Interviewer: The target is molybdenum cofactor guanylyltransferase from Sphingomonadaceae, possibly a single domain of it. Its site combines a helix face, a strand edge and neighboring loops.

The target sequence is: MTRLAAILAGGQSRRFGSDKALAVWEGQPLIVHAAAVLARHSDEVIVCGRSHSPLTLPHLRDRPAPGLGPLGGLCAALHYAAEAGHDAVLSLGCDMPRLDARLLDRLCRPGPGRYLVEAPIIGCWPAALAGPLADYLLEGRDRAVWRWAAQAGMEGIEAGVPLANLNTPADLSALR

The starting design, a 67-residue minibinder, is: NSFPLLLNAIGQFLLKGGTKEEEEAFIKKTAKKVGMSEEEVAKEFKKYKKLFLEGKEVDSYEFVRNQ

Computed backbone of the complex, before any changes:
């Protein structure tokens, strides 16, 4: 059993004022921190939502089409995982550099797949969901991650602690 | 061409890191896997390790693959 990890690195926070994924924290860009965390919980790491970064990893285009929000990146990751023979995708953004690694362990326990209710794009998704997610996105009705996840039979779990995410450069400075 | 496979392998290794012995083993294994000489793989590995440690965006037009 193997796991793909996907960095969902699309979009740019207007409140942040620059490319958040490339903002430096503790000597490295946020996207590099996210990749390092995911590497300890996976067999392969890939990047979604951008074509350029400081990483020499595969960068995936959204599926089935551009402009579908973070689910488009997740859909691409699920298809890559299915083709590569991974059983699941662990997804993470760049905006929570202090996310507890034990929370990632809880998401990835054996079972139907899980996502964080406080931040639904953070989850561990069975690769078999690639087709169903593509179909859901092609229907074009609702791109709320929690709604699709619930329909797919995923278990929502709570973090159990406040989640600090970075929305502004001041947030980054406060994390010291 | 074997170059995109080399870059992916280097990227995955650098995220986990390793001892000098692990780096040498990685270079030998990767050279065999991608069909390149150990010398050429070692040269590319040192280049991308330096860039990775510096945390700077690489010239992704040559190294980043869309899928």
């Amino acid at each position: 059993m193997t796991r793909l990890a996907a960095i969902l690195a699309g979009g740019q926070s207007r409140r942040f004022g620059s490319d958040k994924a490339l903002a430096v924290w503790e000597g490295q860009p946020l996207i590099v921190h996210a990749a390092a965390v995911l590497a300890r919980h996976s067999d392969e790491v890939i990047v979604c939502g951008r074509s350029h970064s400081p990483l020499t990893l595969p960068h995936l285009r959204d599926r089935p089409a551009p402009g579908l929000g973070p689910l488009g990146g997740l859909c691409a990751a699920l298809h890559y995982a299915a083709e590569a023979g991974h059983d699941a995708v662990l997804s993470l953004g760049c905006d929570m550099p202090r996310l507890d690694a034990r929370l990632l362990d809880r998401l990835c326990r054996p079972g139907p797949g899980r996502y964080l209710v406080e931040a639904p794009i953070i989850g561990c998704w069975p690769a078999a969901l690639a087709g169903p997610l593509a179909d859901y996105l092609l229907e074009g009705r609702d791109r709320a991650v929690w709604r699709w996840a619930a329909q797919a039979g995923m278990e929502g779990i709570e973090a159990g602690v406040p989640l600090a995410n970075l929305n502004t450069p001041a947030d980054l400075s406060a994390l010291r | 061409n074997s170059f995109p496979l080399l870059l992916n392998a280097i990227g995955q290794f650098l995220l986990k890191g390793g001892t000098k012995e692990e780096e040498e083993a990685f270079i030998k294994k990767t050279a065999k896997k991608v069909g390149m000489s150990e010398e050429e793989v070692a040269k590319e590995f040192k280049k991308y390790k330096k860039l990775f440690l510096e945390g700077k965006e690489v010239d992704s037009y040559e190294f980043v693959r869309n899928q």

How do they meet?

Designer: All structures and binding effects here are computed, with no experiment behind them. The binder's first helix sets L15 against target A35, A39, V45 and L57, while its Q12 hydrogen-bonds to the backbone of target V45. Its third helix brings Y48 to target T56 and F52 to target V32, and its tail follows the target's loops.

Interviewer: Does L15A+G55A make the association less stable?

Designer: Yes, it is predicted to be far less stable, with no reliable bound structure. Alanine probably cannot fill the hydrophobic patch that binder L15 covers. However, binder G55, a loop residue skimming target Q28, P29 and P54, changes too, so the effects cannot be separated.

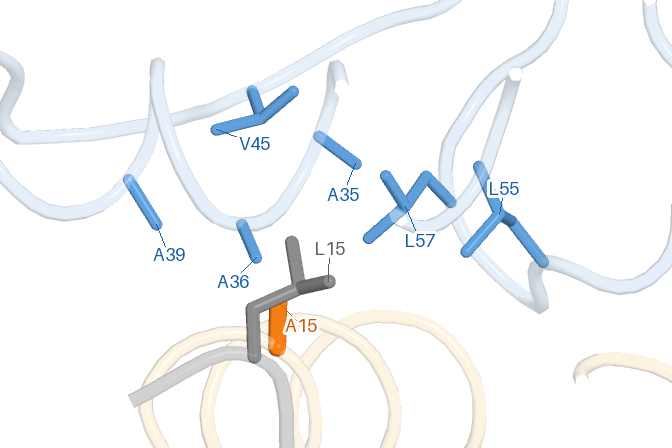
L15A is overlaid on the earlier pose near target A35, A39, V45 and L57, with the old side chain gray, the new one orange and target residues blue. The close-ups each come from a single predicted structure, whose polar contacts are dashed; only those that persist from model to model count as bonds in the text.

Interviewer: What's the binding verdict on N8V+L15I+Q67D?

Designer: Unfavorable: much weaker predicted binding, and no dependable placement. Beforehand, binder N8 rests on target P58, and binder Q67 grazes target L60 and R61. Valine and isoleucine both branch near the backbone, which might strain the first helix, but no single substitution can be blamed.

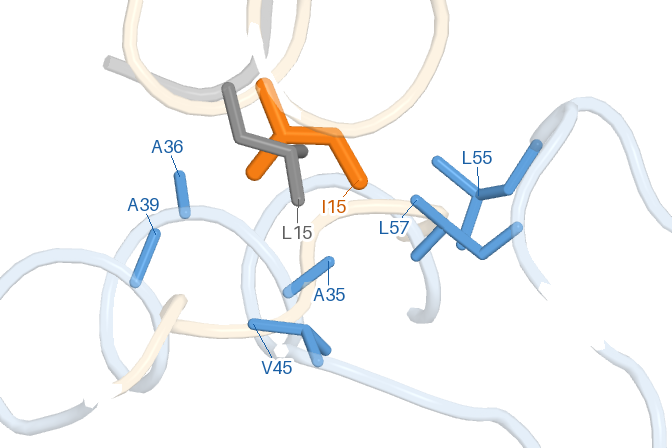
L15I is overlaid on the earlier pose beside target A35, A39, V45 and L57.

Interviewer: Is P4E+N66R expected to keep, gain or lose binding?

Designer: It is likely to keep it. Binder position 4 has no lasting target contact either way. Binder N66 leans on target R61, whereas arginine only brushes it, perhaps because like charges repel. Binder E57 also leaves target S53, at no evident cost. Neither substitution is carried forward.

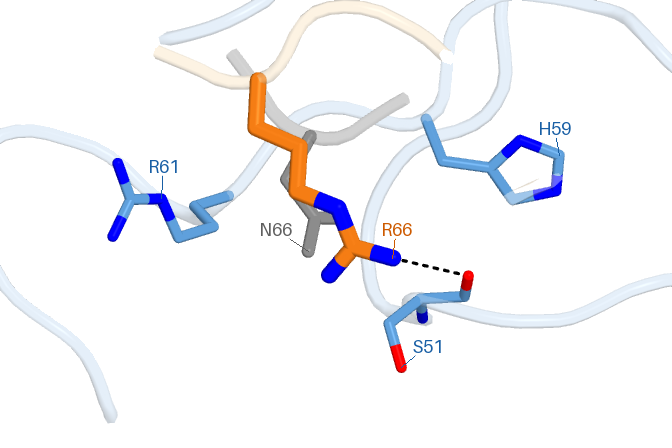
N66R is shown with target S51, H59 and R61.

Interviewer: Any binding penalty from Q12N+K16Y+Y61H?

Designer: Yes, a large predicted penalty, leaving the bound arrangement uncertain. Binder Q12 lies against target E44 and L57, and the shorter asparagine may miss its hydrogen bond to target V45. Tyrosine also adds bulk where binder K16 meets target A39. Binder Y61 has no stable contact to lose.

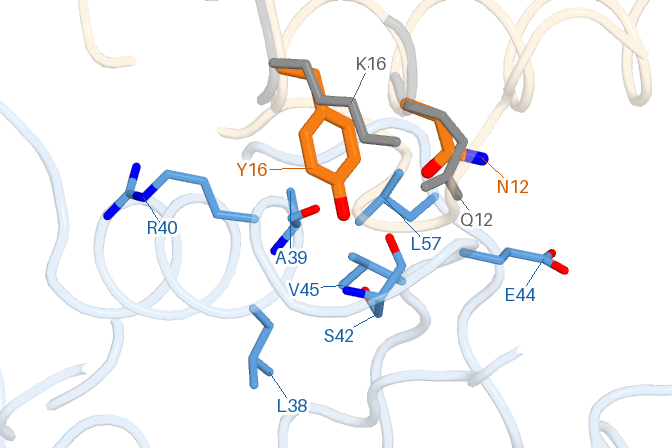
Q12N and K16Y are overlaid on the earlier pose near target A39, E44, V45 and L57.

Interviewer: Does F52I+Y61S destabilize the association?

Designer: Yes, the modelled association is less stable. Binder I52 keeps the backbone hydrogen bond to target Q28 but loses the ring's contact with target V32, plausibly for lack of reach. Binder S61 now grazes target S51, and binder F63 settles against target T56, without making up the difference.

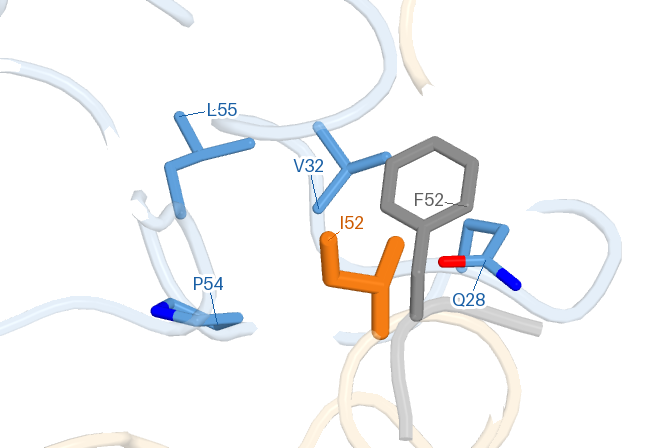
F52I is shown with target Q28, V32, P54 and L55.

Interviewer: What's the verdict on L15A+F52Y+L53V?

Designer: Unfavorable: far weaker computed binding, with no convincing pose. Binder L15 again loses most of its side chain, while the ring facing target V32 gains a polar hydroxyl. Either could disturb hydrophobic packing. Binder L53 bonds to target Q28 through its backbone, so valine's effect is harder to judge.

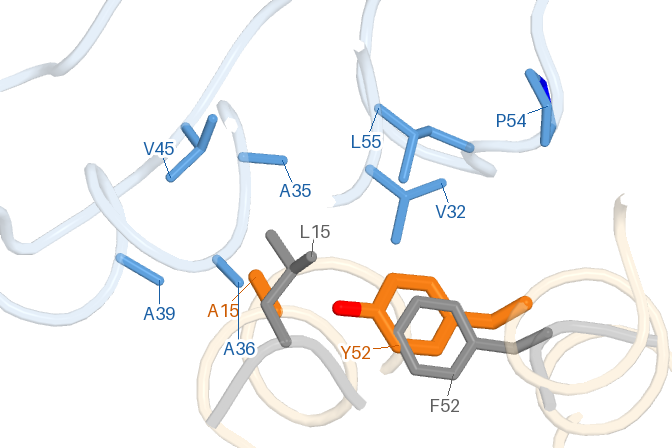
L15A and F52Y are overlaid on the earlier pose near target V32, A35, A39 and L55.

Interviewer: Should E57L+N66E keep, gain or lose binding?

Designer: It is predicted to keep it. Binder residue 57 moves from target S53 to P54, a reasonable partner for leucine, and binder E66 forms a salt bridge with target R61. Exposed charge pairs often gain little because water competes for them. The starting sequence remains the best design so far.

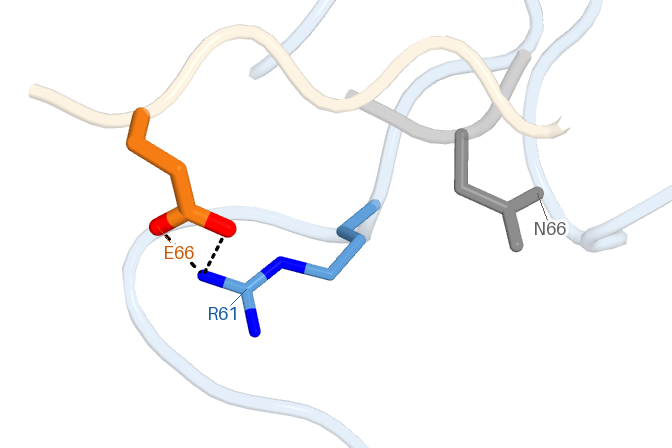
N66E is shown beside target R61, with the old binder overlaid on the new pose.

Interviewer: Any penalty from E57Y+S60L?

Designer: Yes, a heavy one is predicted, and the binder finds no clear position. Originally its E57 rests against target S53, and its S60 skims target S51 and H52. Larger, more hydrophobic side chains may fit this polar stretch poorly, though those modest contacts don't explain so large a loss.

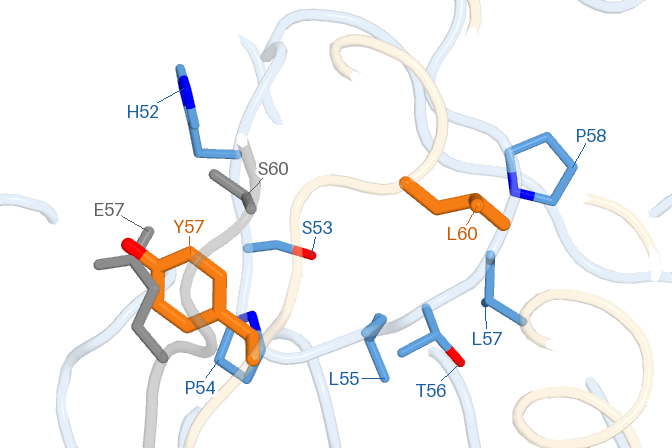
E57Y and S60L are overlaid on the earlier pose along target H52 through P58.

Interviewer: Does L53H+G55T+S60L make the complex less stable?

Designer: Yes, far less stable in the prediction, and the binder shifts. Its residue 53 loses the backbone hydrogen bond to target Q28, its E57 leaves target S53, and its L60 finds no steady partner. Binder T55 does meet target P29. Replacing glycine may restrict the turn after the third helix, although that isn't isolated here.

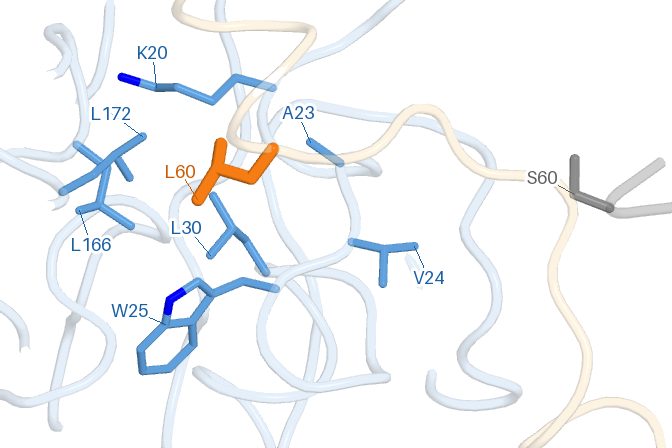
S60L is shown with target K20, A23, V24 and W25, with the old binder overlaid on the new pose.

Interviewer: What's the binding verdict on L15D+E57L?

Designer: Unfavorable: binding is expected to be much weaker, with no trustworthy structure. E57L is tolerated alongside N66E, so suspicion falls on L15D. It would put a short, charged side chain against the target's nonpolar A35, A39, V45 and L57, where shedding water is costly.

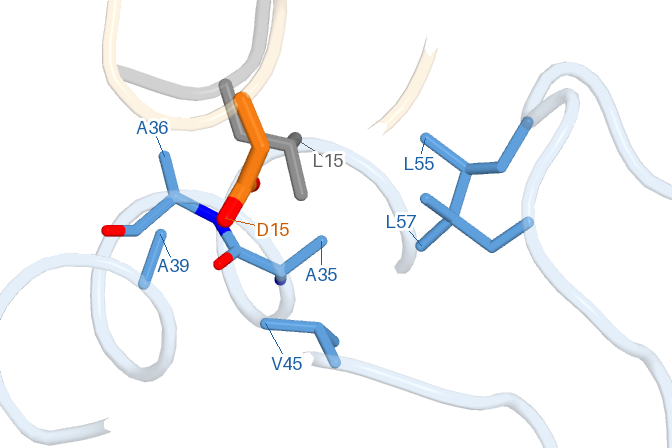
L15D is overlaid on the earlier pose facing target A35, A39, V45 and L57.

Interviewer: Would Q12S+F52L keep, gain or lose binding?

Designer: It is predicted to lose a great deal, and no pose is well supported. Serine at binder position 12 is probably too short to reach the backbone of target V45, while leucine offers target V32 less surface than phenylalanine. Both contacting helices may loosen together.

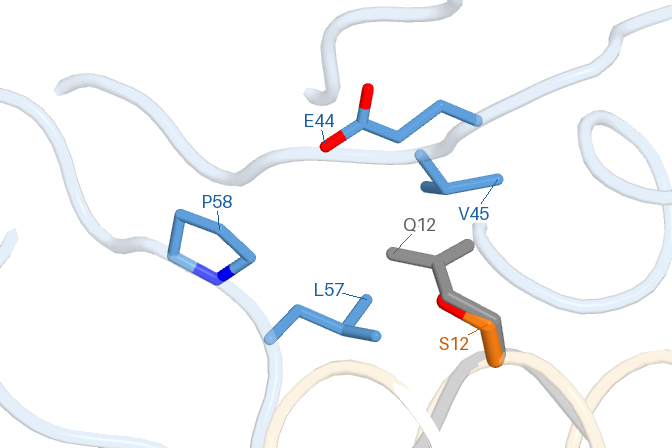
Q12S is overlaid on the earlier pose near target E44, V45, L57 and P58.

Interviewer: Is there a binding cost to N8D+V64A?

Designer: Yes, a large computed cost, with the placement unresolved. Binder N8 sits against target P58, and aspartate there might be repelled by nearby target E44. Binder V64 has only glancing contact with target S51 and H59, though trimming it could also matter.

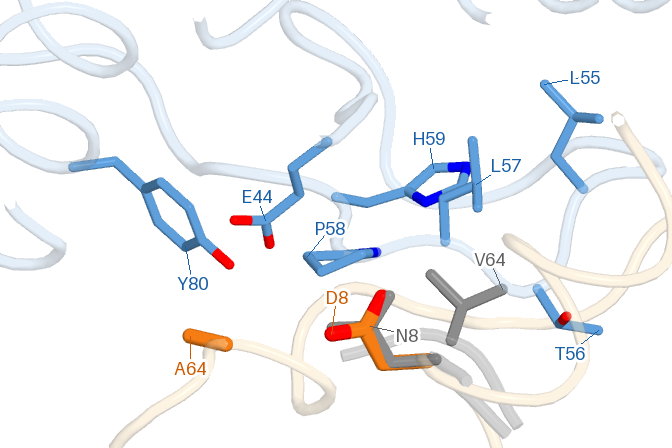
N8D and V64A are shown with target E44, P58, H59 and Y80.

Interviewer: Does L15Y+V64T+R65E weaken the association?

Designer: Yes, the prediction is far weaker association, without a credible pose. Tyrosine may be too large for the patch under binder L15. In the tail, V64T adds polarity, and R65E reverses the charge of a residue whose backbone pairs with that of target H59. Their separate contributions are unknown.

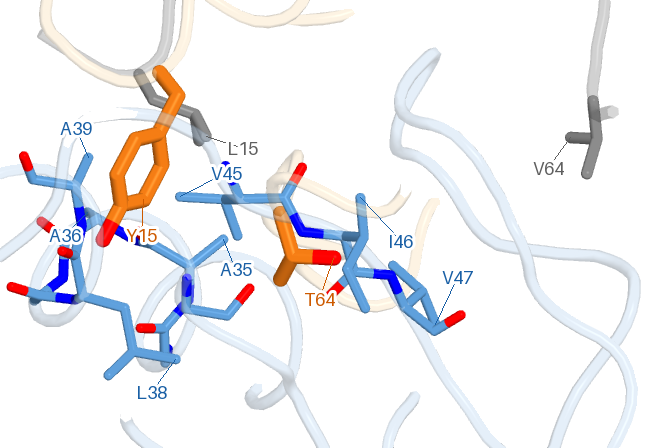
L15Y and V64T are overlaid on the earlier pose, with target A35, L38, A39 and V45.

Interviewer: What's the verdict on K16R+Y48H?

Designer: Favorable: stronger predicted binding. Binder R16 keeps lysine's contact with target A39 and adds hydrogen bonds to the backbone of target A39 and S42, which suits arginine's branched hydrogen-donating tip. Binder H48 stays against target T56 and now hydrogen-bonds to it.

In exchange, binder L7 and G11 lose their backbone bonds to target T56, though L7 now nestles against it, and binder Q12 leaves target L57. Either substitution could supply the gain. Both are carried forward in the new best design so far.

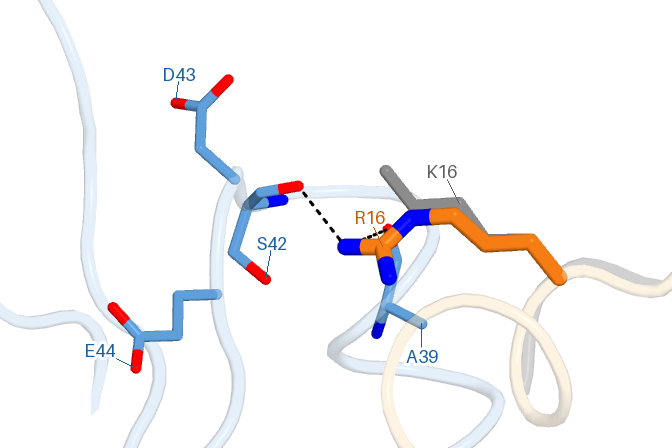
K16R is shown with target A39, S42, D43 and E44.

Interviewer: From there, should R16H+V58Y+R65H keep, gain or lose binding?

Designer: It is expected to lose binding. Binder H16 still touches target A39 but lacks arginine's hydrogen bonds, and binder F52 and L53 lose theirs to target Q28. Binder Y58 retains the backbone pairing with target S53, while binder position 65 stays marginal. The losses seem to outweigh new contacts from binder E57, D59 and Y61 to target L22, H52 and R61, respectively.

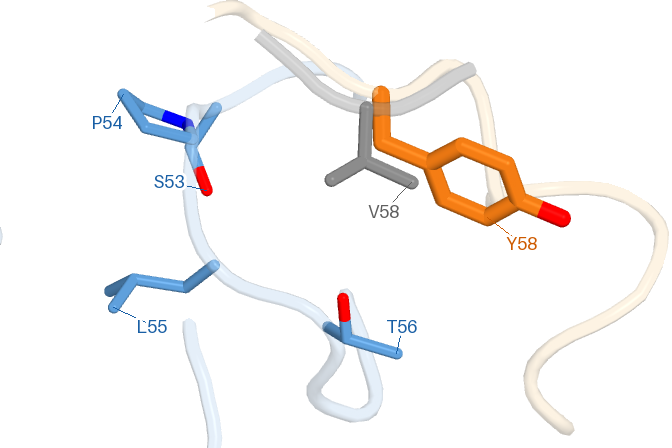
V58Y is shown with target S53, P54, L55 and T56.

Interviewer: Any penalty from L15Y+R16Q+V58S?

Designer: Yes, a severe predicted penalty, with no settled binding mode. Tyrosine again may crowd the target's patch around A35 and V45, and glutamine lacks arginine's reach toward the target backbone. Serine could in principle keep binder V58's backbone bond to target S53, but might loosen the tail.

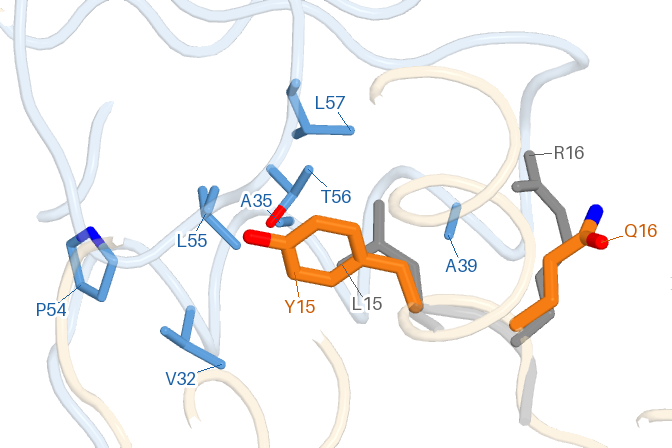
L15Y and R16Q are overlaid on the earlier pose near target V32, A35, A39 and L57.

Interviewer: Does L15I+E62D+Q67S make the association less stable?

Designer: No, the modelled association becomes more stable, making this the best design so far. Binder I15 covers target A35, A39, V45 and L57 as leucine does. Binder residue 67 goes from grazing target L60 and A76 to forming a backbone hydrogen bond with target R63, while binder residue 62 still has no steady contact.

No substitution can take sole credit. Still, isoleucine fits here, suggesting that the loss with N8V+L15I+Q67D reflects the other substitutions or the different background.

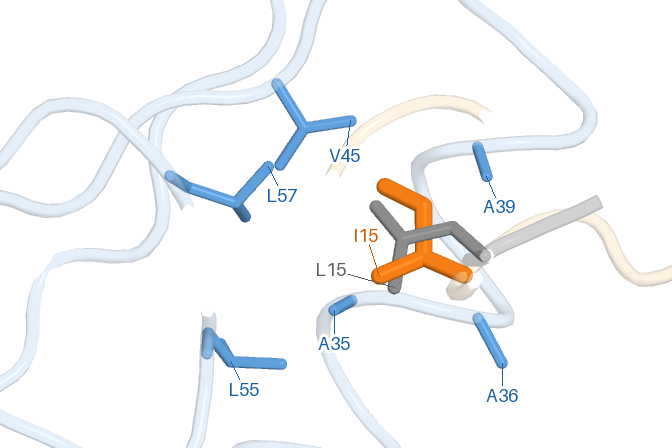
L15I is shown with target A35, A39, V45 and L57.

Interviewer: What's the binding verdict on F52V+F63Y?

Designer: Unfavorable: far weaker predicted binding. Binder F52 lies against target V32 and L55, but valine merely skims target Q28 and P54. Binder F63 covers target T56, L57 and P58, whereas tyrosine holds no lasting contact, perhaps because its hydroxyl resists burial. Binder L53 also loses its bond to target Q28, and binder E57 trades target P54 for a salt bridge with target R50.

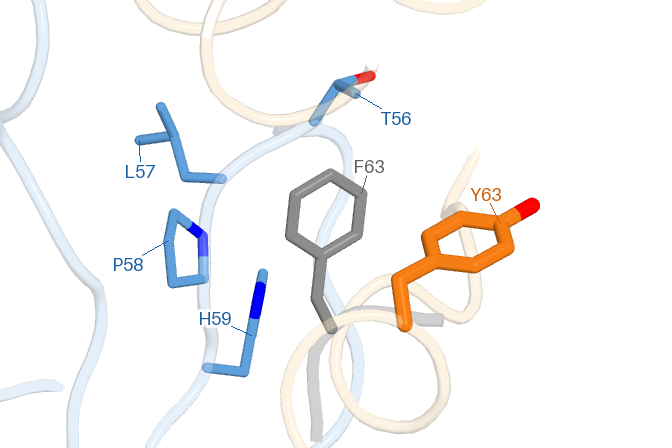
F63Y is shown with target T56, L57, P58 and H59.

Interviewer: Which design comes out best overall?

Designer: The one carrying L15I+K16R+Y48H+E62D+Q67S. It is predicted to bind far better than the start, with a confidently modelled interface.

Its sequence is: NSFPLLLNAIGQFLIRGGTKEEEEAFIKKTAKKVGMSEEEVAKEFKKHKKLFLEGKEVDSYDFVRNS

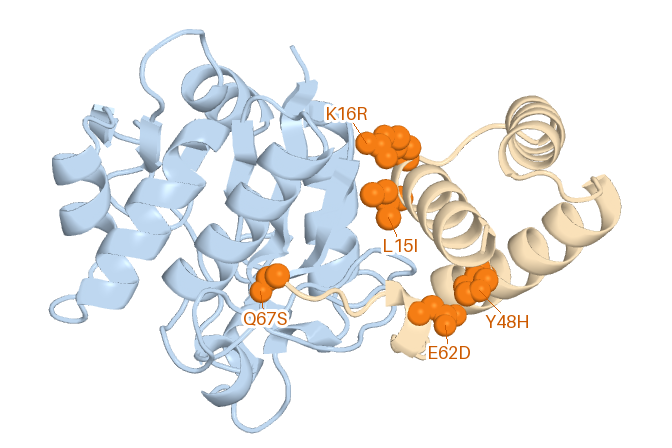
The final complex shows the target in pale blue and the binder in pale orange, with side chains that differ from the start as orange spheres.

Interviewer: What does this target want from a binder?

Designer: The predictions favor hydrophobic contacts bordered by hydrogen bonds, although every lesson is inferred from grouped substitutions. On the binder's first helix, that means leucine or isoleucine at 15 for the target's nonpolar patch, glutamine at 12 to reach the backbone of target V45, and arginine at 16 for the backbone around target S42. Asparagine at 8 suits target E44 and P58.

Further along the binder, they favor histidine at 48 for target T56, phenylalanine at 52 for target V32 and L55, and phenylalanine at 63 for target T56 through P58. Backbone hydrogen bonds from binder L53, V58 and S67 to target Q28, S53 and R63 complete the arrangement, while binder positions 4 and 66 appear tolerant.

The predictions argue against tiny, charged or aromatic residues at binder position 15, shorter side chains at 12, 16 or 52, and leucine at 60. They also favor preserving the phenylalanine contacts over adding salt bridges at the rim.